Changing a nanobody against an Nlp family regulator

The nanobody covers a mostly helical surface on an Nlp family transcriptional regulator from Pseudomonadota. Two stretches of the target chain, one near each end, form this surface together with a few loop residues.

Target sequence: MRVDRVRHEQIKCALRIAGTNFSNVAAELGIKPSSVSEVSLGTSRSRRVEHALATALSTPVETLFADRYGDQNDLET

Starting nanobody: EVQLVESGGRLVRTGGSLRLSCAASGFSISDYNMGWFRQAPGKEREVVAAIRAIDGTTTHASFVKGRFTISRDNAKNTVYLQMNSLKPEDTAVYYCAAASGGDARPGVIDIYWGQGTQVTVSS

A model of the two together, with the target as the first chain:
Amino acid sequence: MRVDRVRHEQIKCALRIAGTNFSNVAAELGIKPSSVSEVSLGTSRSRRVEHALATALSTPVETLFADRYGDQNDLET
Amino acid sequence: EVQLVESGGRLVRTGGSLRLSCAASGFSISDYNMGWFRQAPGKEREVVAAIRAIDGTTTHASFVKGRFTISRDNAKNTVYLQMNSLKPEDTAVYYCAAASGGDARPGVIDIYWGQGTQVTVSS
């Protein structure tokens, strides 16, 4: 699991341009905004949150989070 | 090659109206989420209005609701901000922005900004 501060800031900005933000995504999912932020940053994982962010940005989840949705990545032993 | 060029900012009196334009080149605005932002001196840049690529749904900040309207003309590749009932607190540089998450490079989000256009509302 890897923190990506650059992508995290890009997601925040792109959400604003899409007319939304972490709080709105969190409200739609019934969770805390901090949970959405943690998944965006990479300190936590959630397929549900990752798909919601991708949908809000009008992009496939495997495009937005290519490092998380690879088919045979050997990330760590 | 990608450009966003804002125009139409000028000095207007309180209560006046103004229409800003954002002409895009190098991409189709129908494929991008588009937004208007503003930044007053000493303040952070804030979202004013946005229009979604996928369905054209618009959102407006609460501080401009009922006064400002975002729209687009896909044939002219241009996004607009109609500003009515202007107040001195609307004085700011207004920026156009575009975002797509669906570029050719996985894990990269394309974000583009214009240079801004100054709006000044006098008493």

All structures and binding outcomes here are computed predictions, with no measurements behind them. Residues are numbered sequentially along each chain, not by an antibody scheme, and belong to the nanobody unless assigned to the target. Each candidate is compared with the working design, the best one so far.

1. What does P106G do in CDR3? It is predicted to weaken binding and is dropped. Proline only grazes target T63 and A66, and glycine makes no lasting contact. Neighbouring G107 also loses its backbone hydrogen bond with target T63, so the rigid proline may help position this version of the loop.

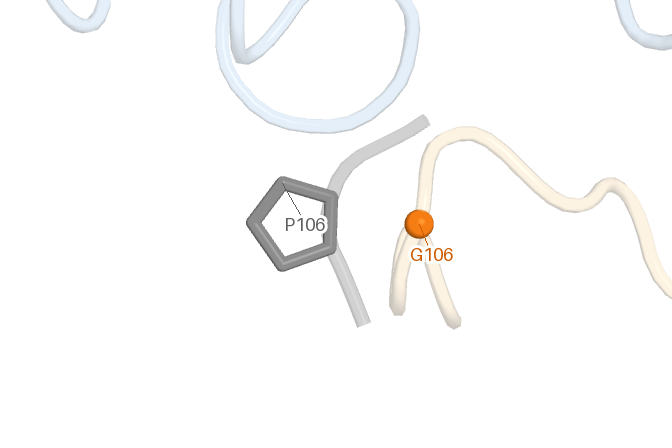
P106G, with the old side chain gray and the new one orange; target residues, blue in other close-ups, are too distant to appear. The close-ups each come from a single predicted structure, whose polar contacts are dashed; the description keeps to bonds found in a majority of the models.

2. How do T59E in CDR2 and I109E in CDR3 fare? Predicted binding weakens sharply, and no reliable pose emerges. The nanobody's T59 only brushes target G19, whereas I109 rests against target Q10, I11 and L64. Burying a charge in that largely nonpolar patch is a likely cost, though the two changes are not tested separately.

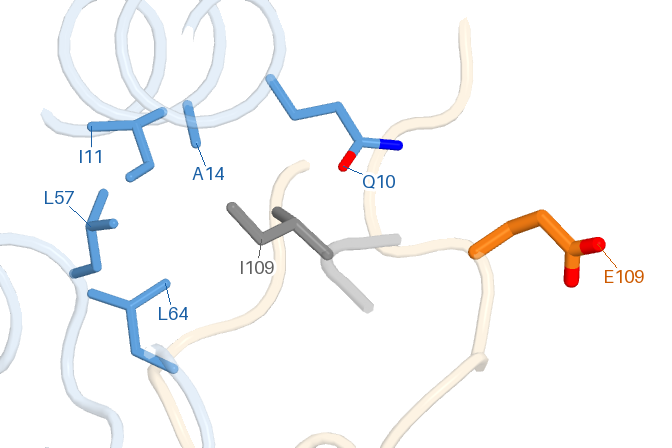
I109E, overlaid on the earlier pose, with target Q10, I11 and L64.

3. What comes of A53R in CDR2? The change is predicted to strengthen binding and enters the working design. Alanine has no consistent partner, but the longer arginine lies against target S58 and hydrogen-bonds to its backbone. I54 also settles against that serine. These gains apparently outweigh R52's lost bond to the backbone of target A18.

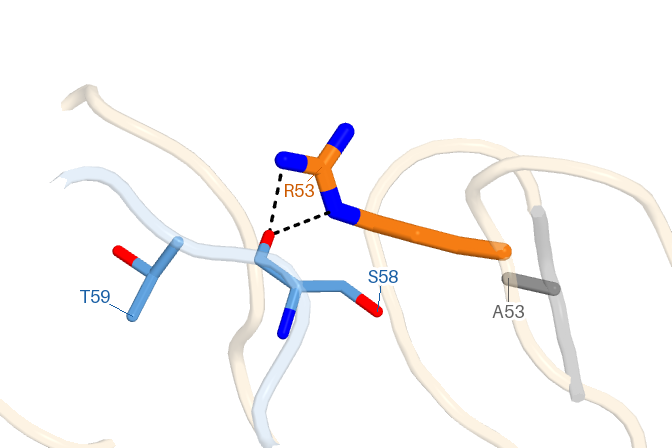
A53R beside target S58 and T59.

4. What follows from G107Y in CDR3? Binding is predicted to weaken, so glycine stays. Tyrosine reaches target A66 and D67 and hydrogen-bonds to the latter's backbone, but gives up the backbone bond with target T63. Glycine may allow a loop shape that the new contacts cannot make up for.

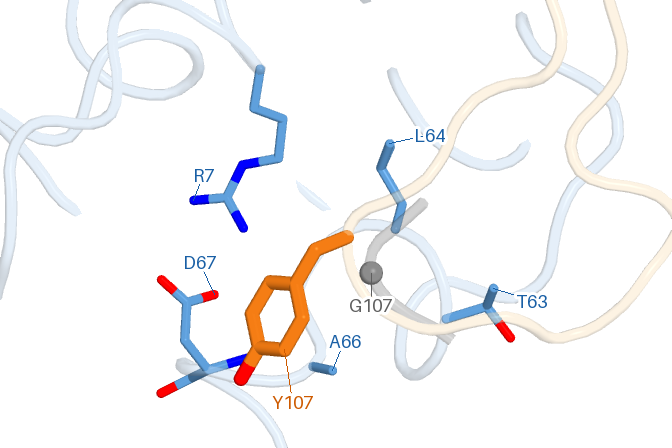
G107Y near target T63, A66 and D67.

5. What about M34L in CDR1 with A97E in CDR3? The pair is predicted to weaken binding greatly, leaving no trustworthy pose. In the working design A97 sits against target I17, which M34 merely skims. A carboxylate is probably a poor neighbour for that hydrocarbon side chain, although M34L may contribute.

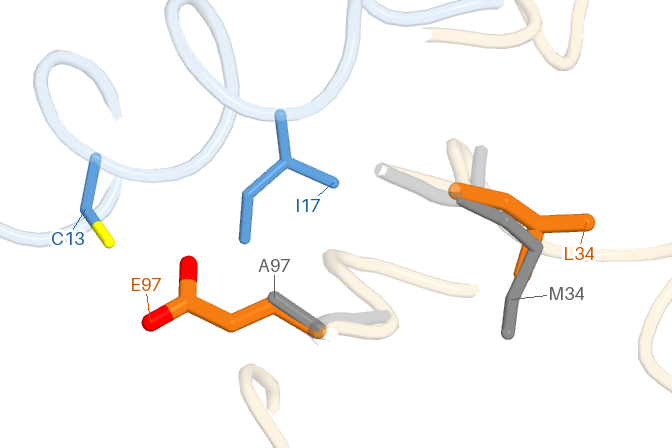
A97E and M34L, overlaid on the earlier pose, with target C13 and I17.

6. How does I109W in CDR3 turn out? Modelled binding is much weaker. Tryptophan keeps isoleucine's contacts with target Q10, I11 and L64 and adds target R7, A14 and T63. Elsewhere, framework residues F37 and R45 lose contacts with target R16, and R52 loses its bond to the backbone of target T55. The bulky ring may gain local contact by shifting the rest of the nanobody.

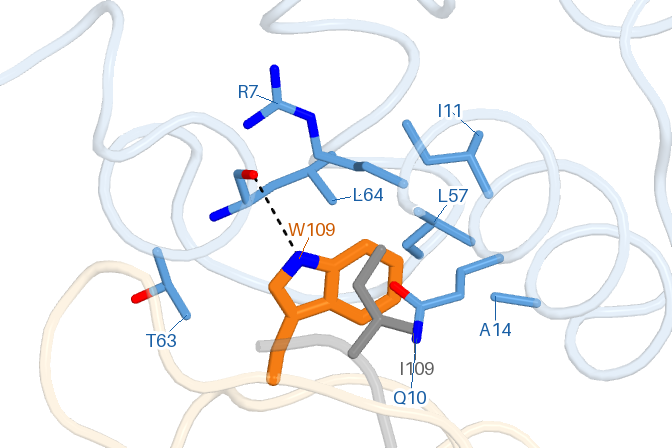
I109W among target R7, Q10, I11, A14, T63 and L64.

7. What happens when R52Y in CDR2 joins A97Y and A99F in CDR3? Together they are predicted to weaken binding severely, and the pose changes. Position 52 trades hydrogen bonds with target T55, A56 and S58 for contact with target V6 and E9. Y97 keeps target I17 and adds C13, while F99 leaves target A14 and I17 for K12 and C13. The original fit may lack room for rings where the alanines sit.

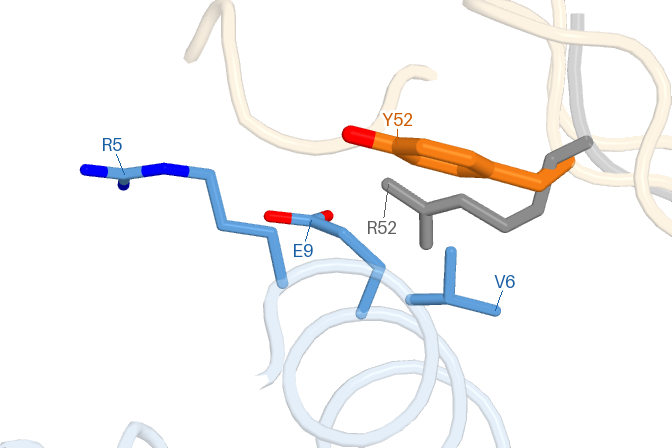
R52Y, with the old binder overlaid on the new pose, near target R5, V6 and E9.

8. Where do R53S in CDR2 and R105H and G107Y in CDR3 lead? They lead to far weaker predicted binding. Serine loses arginine's hold on target S58, histidine loses a faint contact with target T63, and tyrosine forfeits the backbone bond to that threonine. R52 also loses bonds to target A56 and S58, suggesting that both loops loosen.

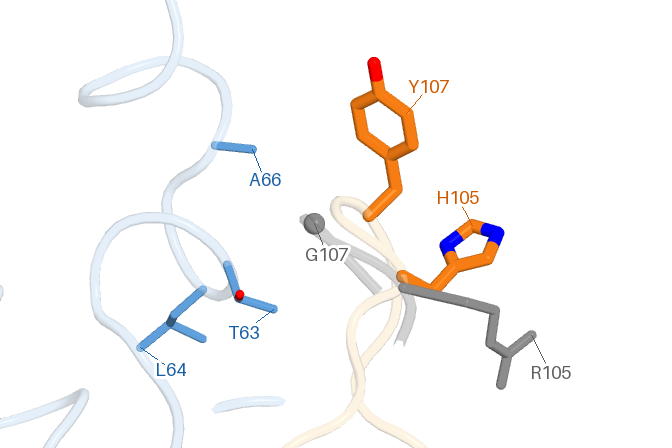
G107Y and R105H near target T63, L64 and A66.

9. What is the effect of R53A in CDR2 with G102I and D103L in CDR3? Predicted binding is essentially unchanged, and the working design stands. Alanine gives up the hydrogen bond to target S58, but I102 makes a backbone bond to the same residue, which may compensate. L103 loses aspartate's slight contacts, while A50 gains contact with target A18.

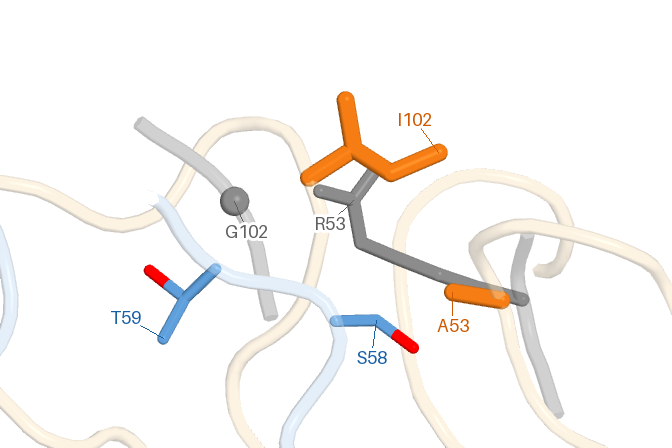
R53A and G102I beside target S58 and T59.

10. How do M34F, I54T and G101V, one in each CDR, perform? They are predicted to strengthen binding, and all are carried forward. Where glycine only grazes target L57 and T59, valine nestles against target T59, T63 and L64. Position 34 still skims target I17, and position 54 still meets target S58. Valine's added nonpolar packing is a plausible explanation, but no candidate isolates it.

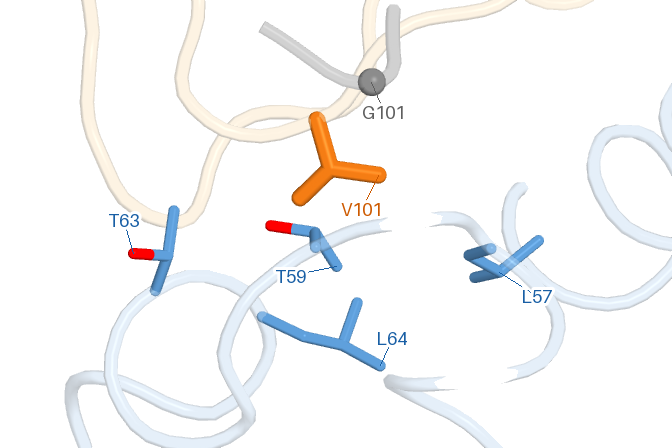
G101V, with the old binder overlaid on the new pose, among target L57, T59, T63 and L64.

11. What does N33W bring to CDR1? It is expected to weaken binding substantially. Asparagine touches target A18 and hydrogen-bonds to target S58. Tryptophan keeps the first contact and reaches target L57, but the bond disappears, as does T54's packing against target S58. A small polar side chain seems better suited to this spot.

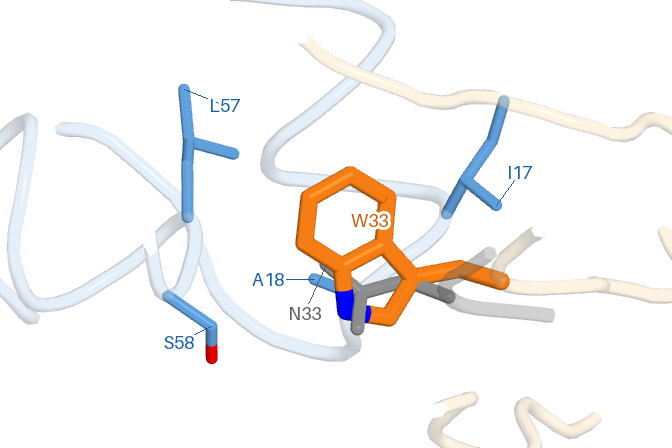
N33W with target I17, A18, L57 and S58.

12. What results from F34V, R52Y and I109Y across the three CDRs? Computed binding weakens greatly, with no dependable pose. The changes replace F34's light touch on target I17, R52's bonds to target T55, A56 and S58, and I109's fit against target Q10, I11 and L64. Either tyrosine could be disruptive, but there are no reliable new contacts to show the cause.

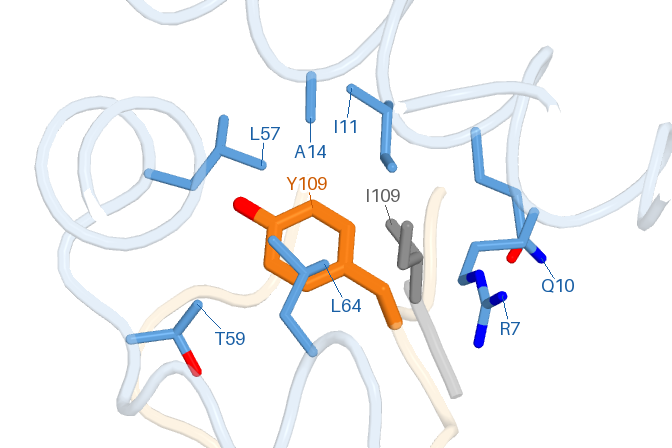
I109Y near target Q10, I11 and L64.

13. How does G35S in CDR1 combine with G107R and I111F in CDR3? This candidate is predicted to weaken binding by a wide margin. Serine presses more closely on target I17, and phenylalanine adds target A14 and I17 to isoleucine's partners, Q10 and C13. However, R107 loses the backbone bond with target T63, T54 slips from target S58, and V101 from target L64. Extra bulk along the helix may unseat other contacts.

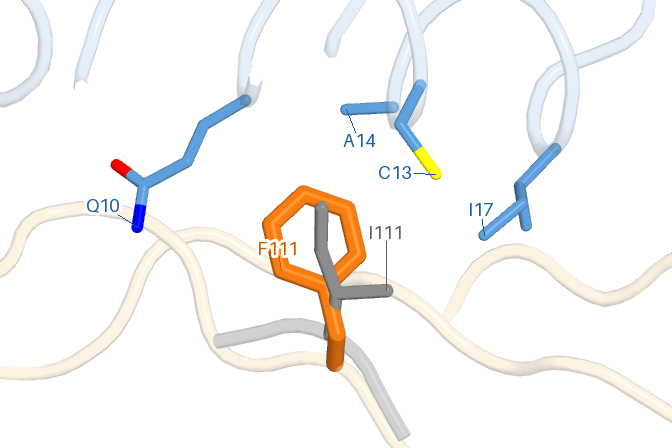
I111F against target Q10, C13, A14 and I17.

14. What do G102S and P106G do together in CDR3? They are predicted to strengthen binding, and both join the working design. The contacts do not explain why: both positions only brush target T63 before and after, G106 also grazes target A66, and G107 loses its backbone bond. Since P106G alone is unfavourable in the starting design, its effect may depend on S102 or the other adopted changes.

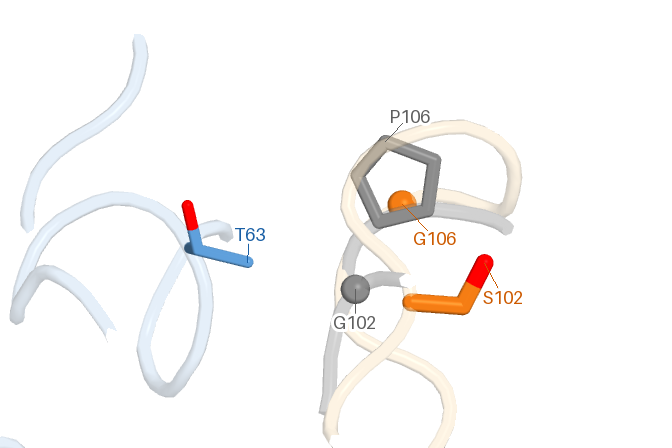
P106G and G102S near target T63.

15. What about T54S in CDR2 with I111L in CDR3? Predicted binding becomes much weaker. Serine, lacking threonine's methyl group, scarcely reaches target S58, while leucine keeps target Q10 and C13 and adds A14. N33 loses its bond to target S58, R52 its packing with target A56, and V101 its packing with target T63. Even conservative changes in shape appear able to disturb the wider interface.

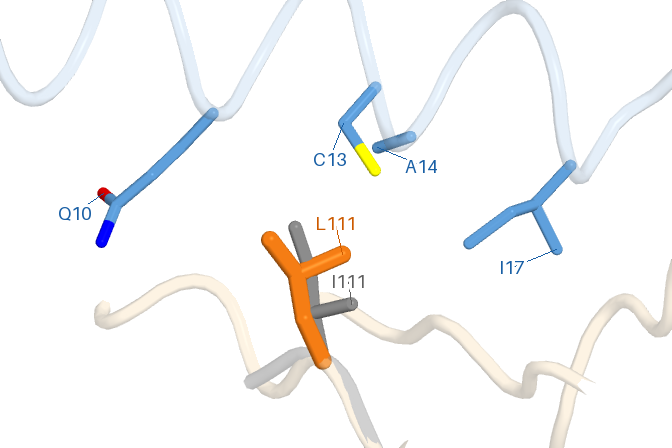
I111L against target Q10, C13, A14 and I17.

16. How do F34D, R53D and I109T, spread over the CDRs, fare? They are predicted to weaken binding drastically, and no credible pose is found. D34 puts a charge at a position near target I17, D53 cannot donate arginine's hydrogen bond to target S58, and T109 offers less nonpolar surface to target I11 and L64. Any of these could contribute.

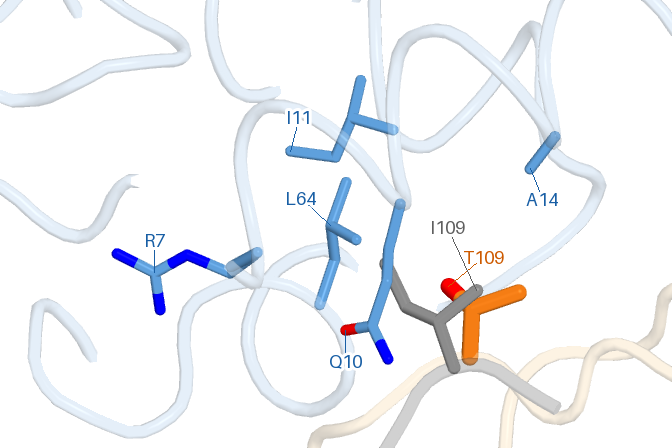
I109T near target Q10, I11 and L64.

The best design overall is candidate 14, carrying M34F, A53R, I54T, G101V, G102S and P106G. It is predicted to bind far more strongly than the starting nanobody, and its interface is modelled with confidence.

Final nanobody: EVQLVESGGRLVRTGGSLRLSCAASGFSISDYNFGWFRQAPGKEREVVAAIRRTDGTTTHASFVKGRFTISRDNAKNTVYLQMNSLKPEDTAVYYCAAASVSDARGGVIDIYWGQGTQVTVSS

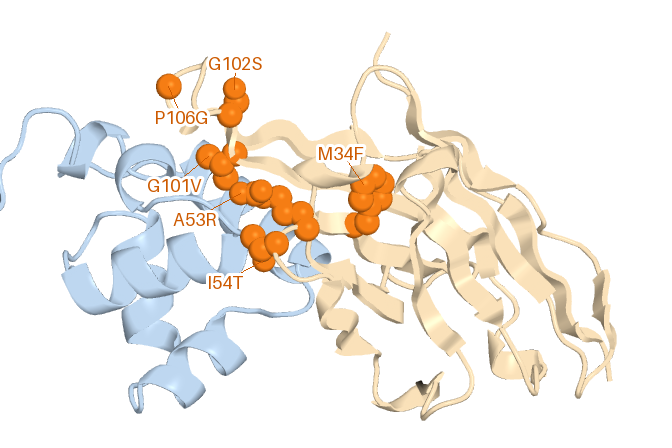
The final complex, with the target pale blue, the nanobody pale orange and side chains that differ from the start as orange spheres.

The predictions favour compact nonpolar side chains along the target's helices: A97 and A99 against target I17, I109 against target Q10, I11 and L64, and I111 against target Q10 and C13. Framework F37 and V47 cover target R16, while V101 fits among target L57, T59, T63 and L64. Around target S58 they favour hydrogen-bond donors, namely N33, R52 and R53, with T54 packed alongside. D103 adds a hydrogen bond to target T63.

They disfavour tryptophan at nanobody positions 33 and 109 and tyrosine at 107. Combined changes also argue, less directly, against acidic residues facing the nonpolar patch, aromatic rings at 52, 97 and 99, and replacing I111. A larger side chain appears useful only where it reaches the target without unsettling the rest of the interface.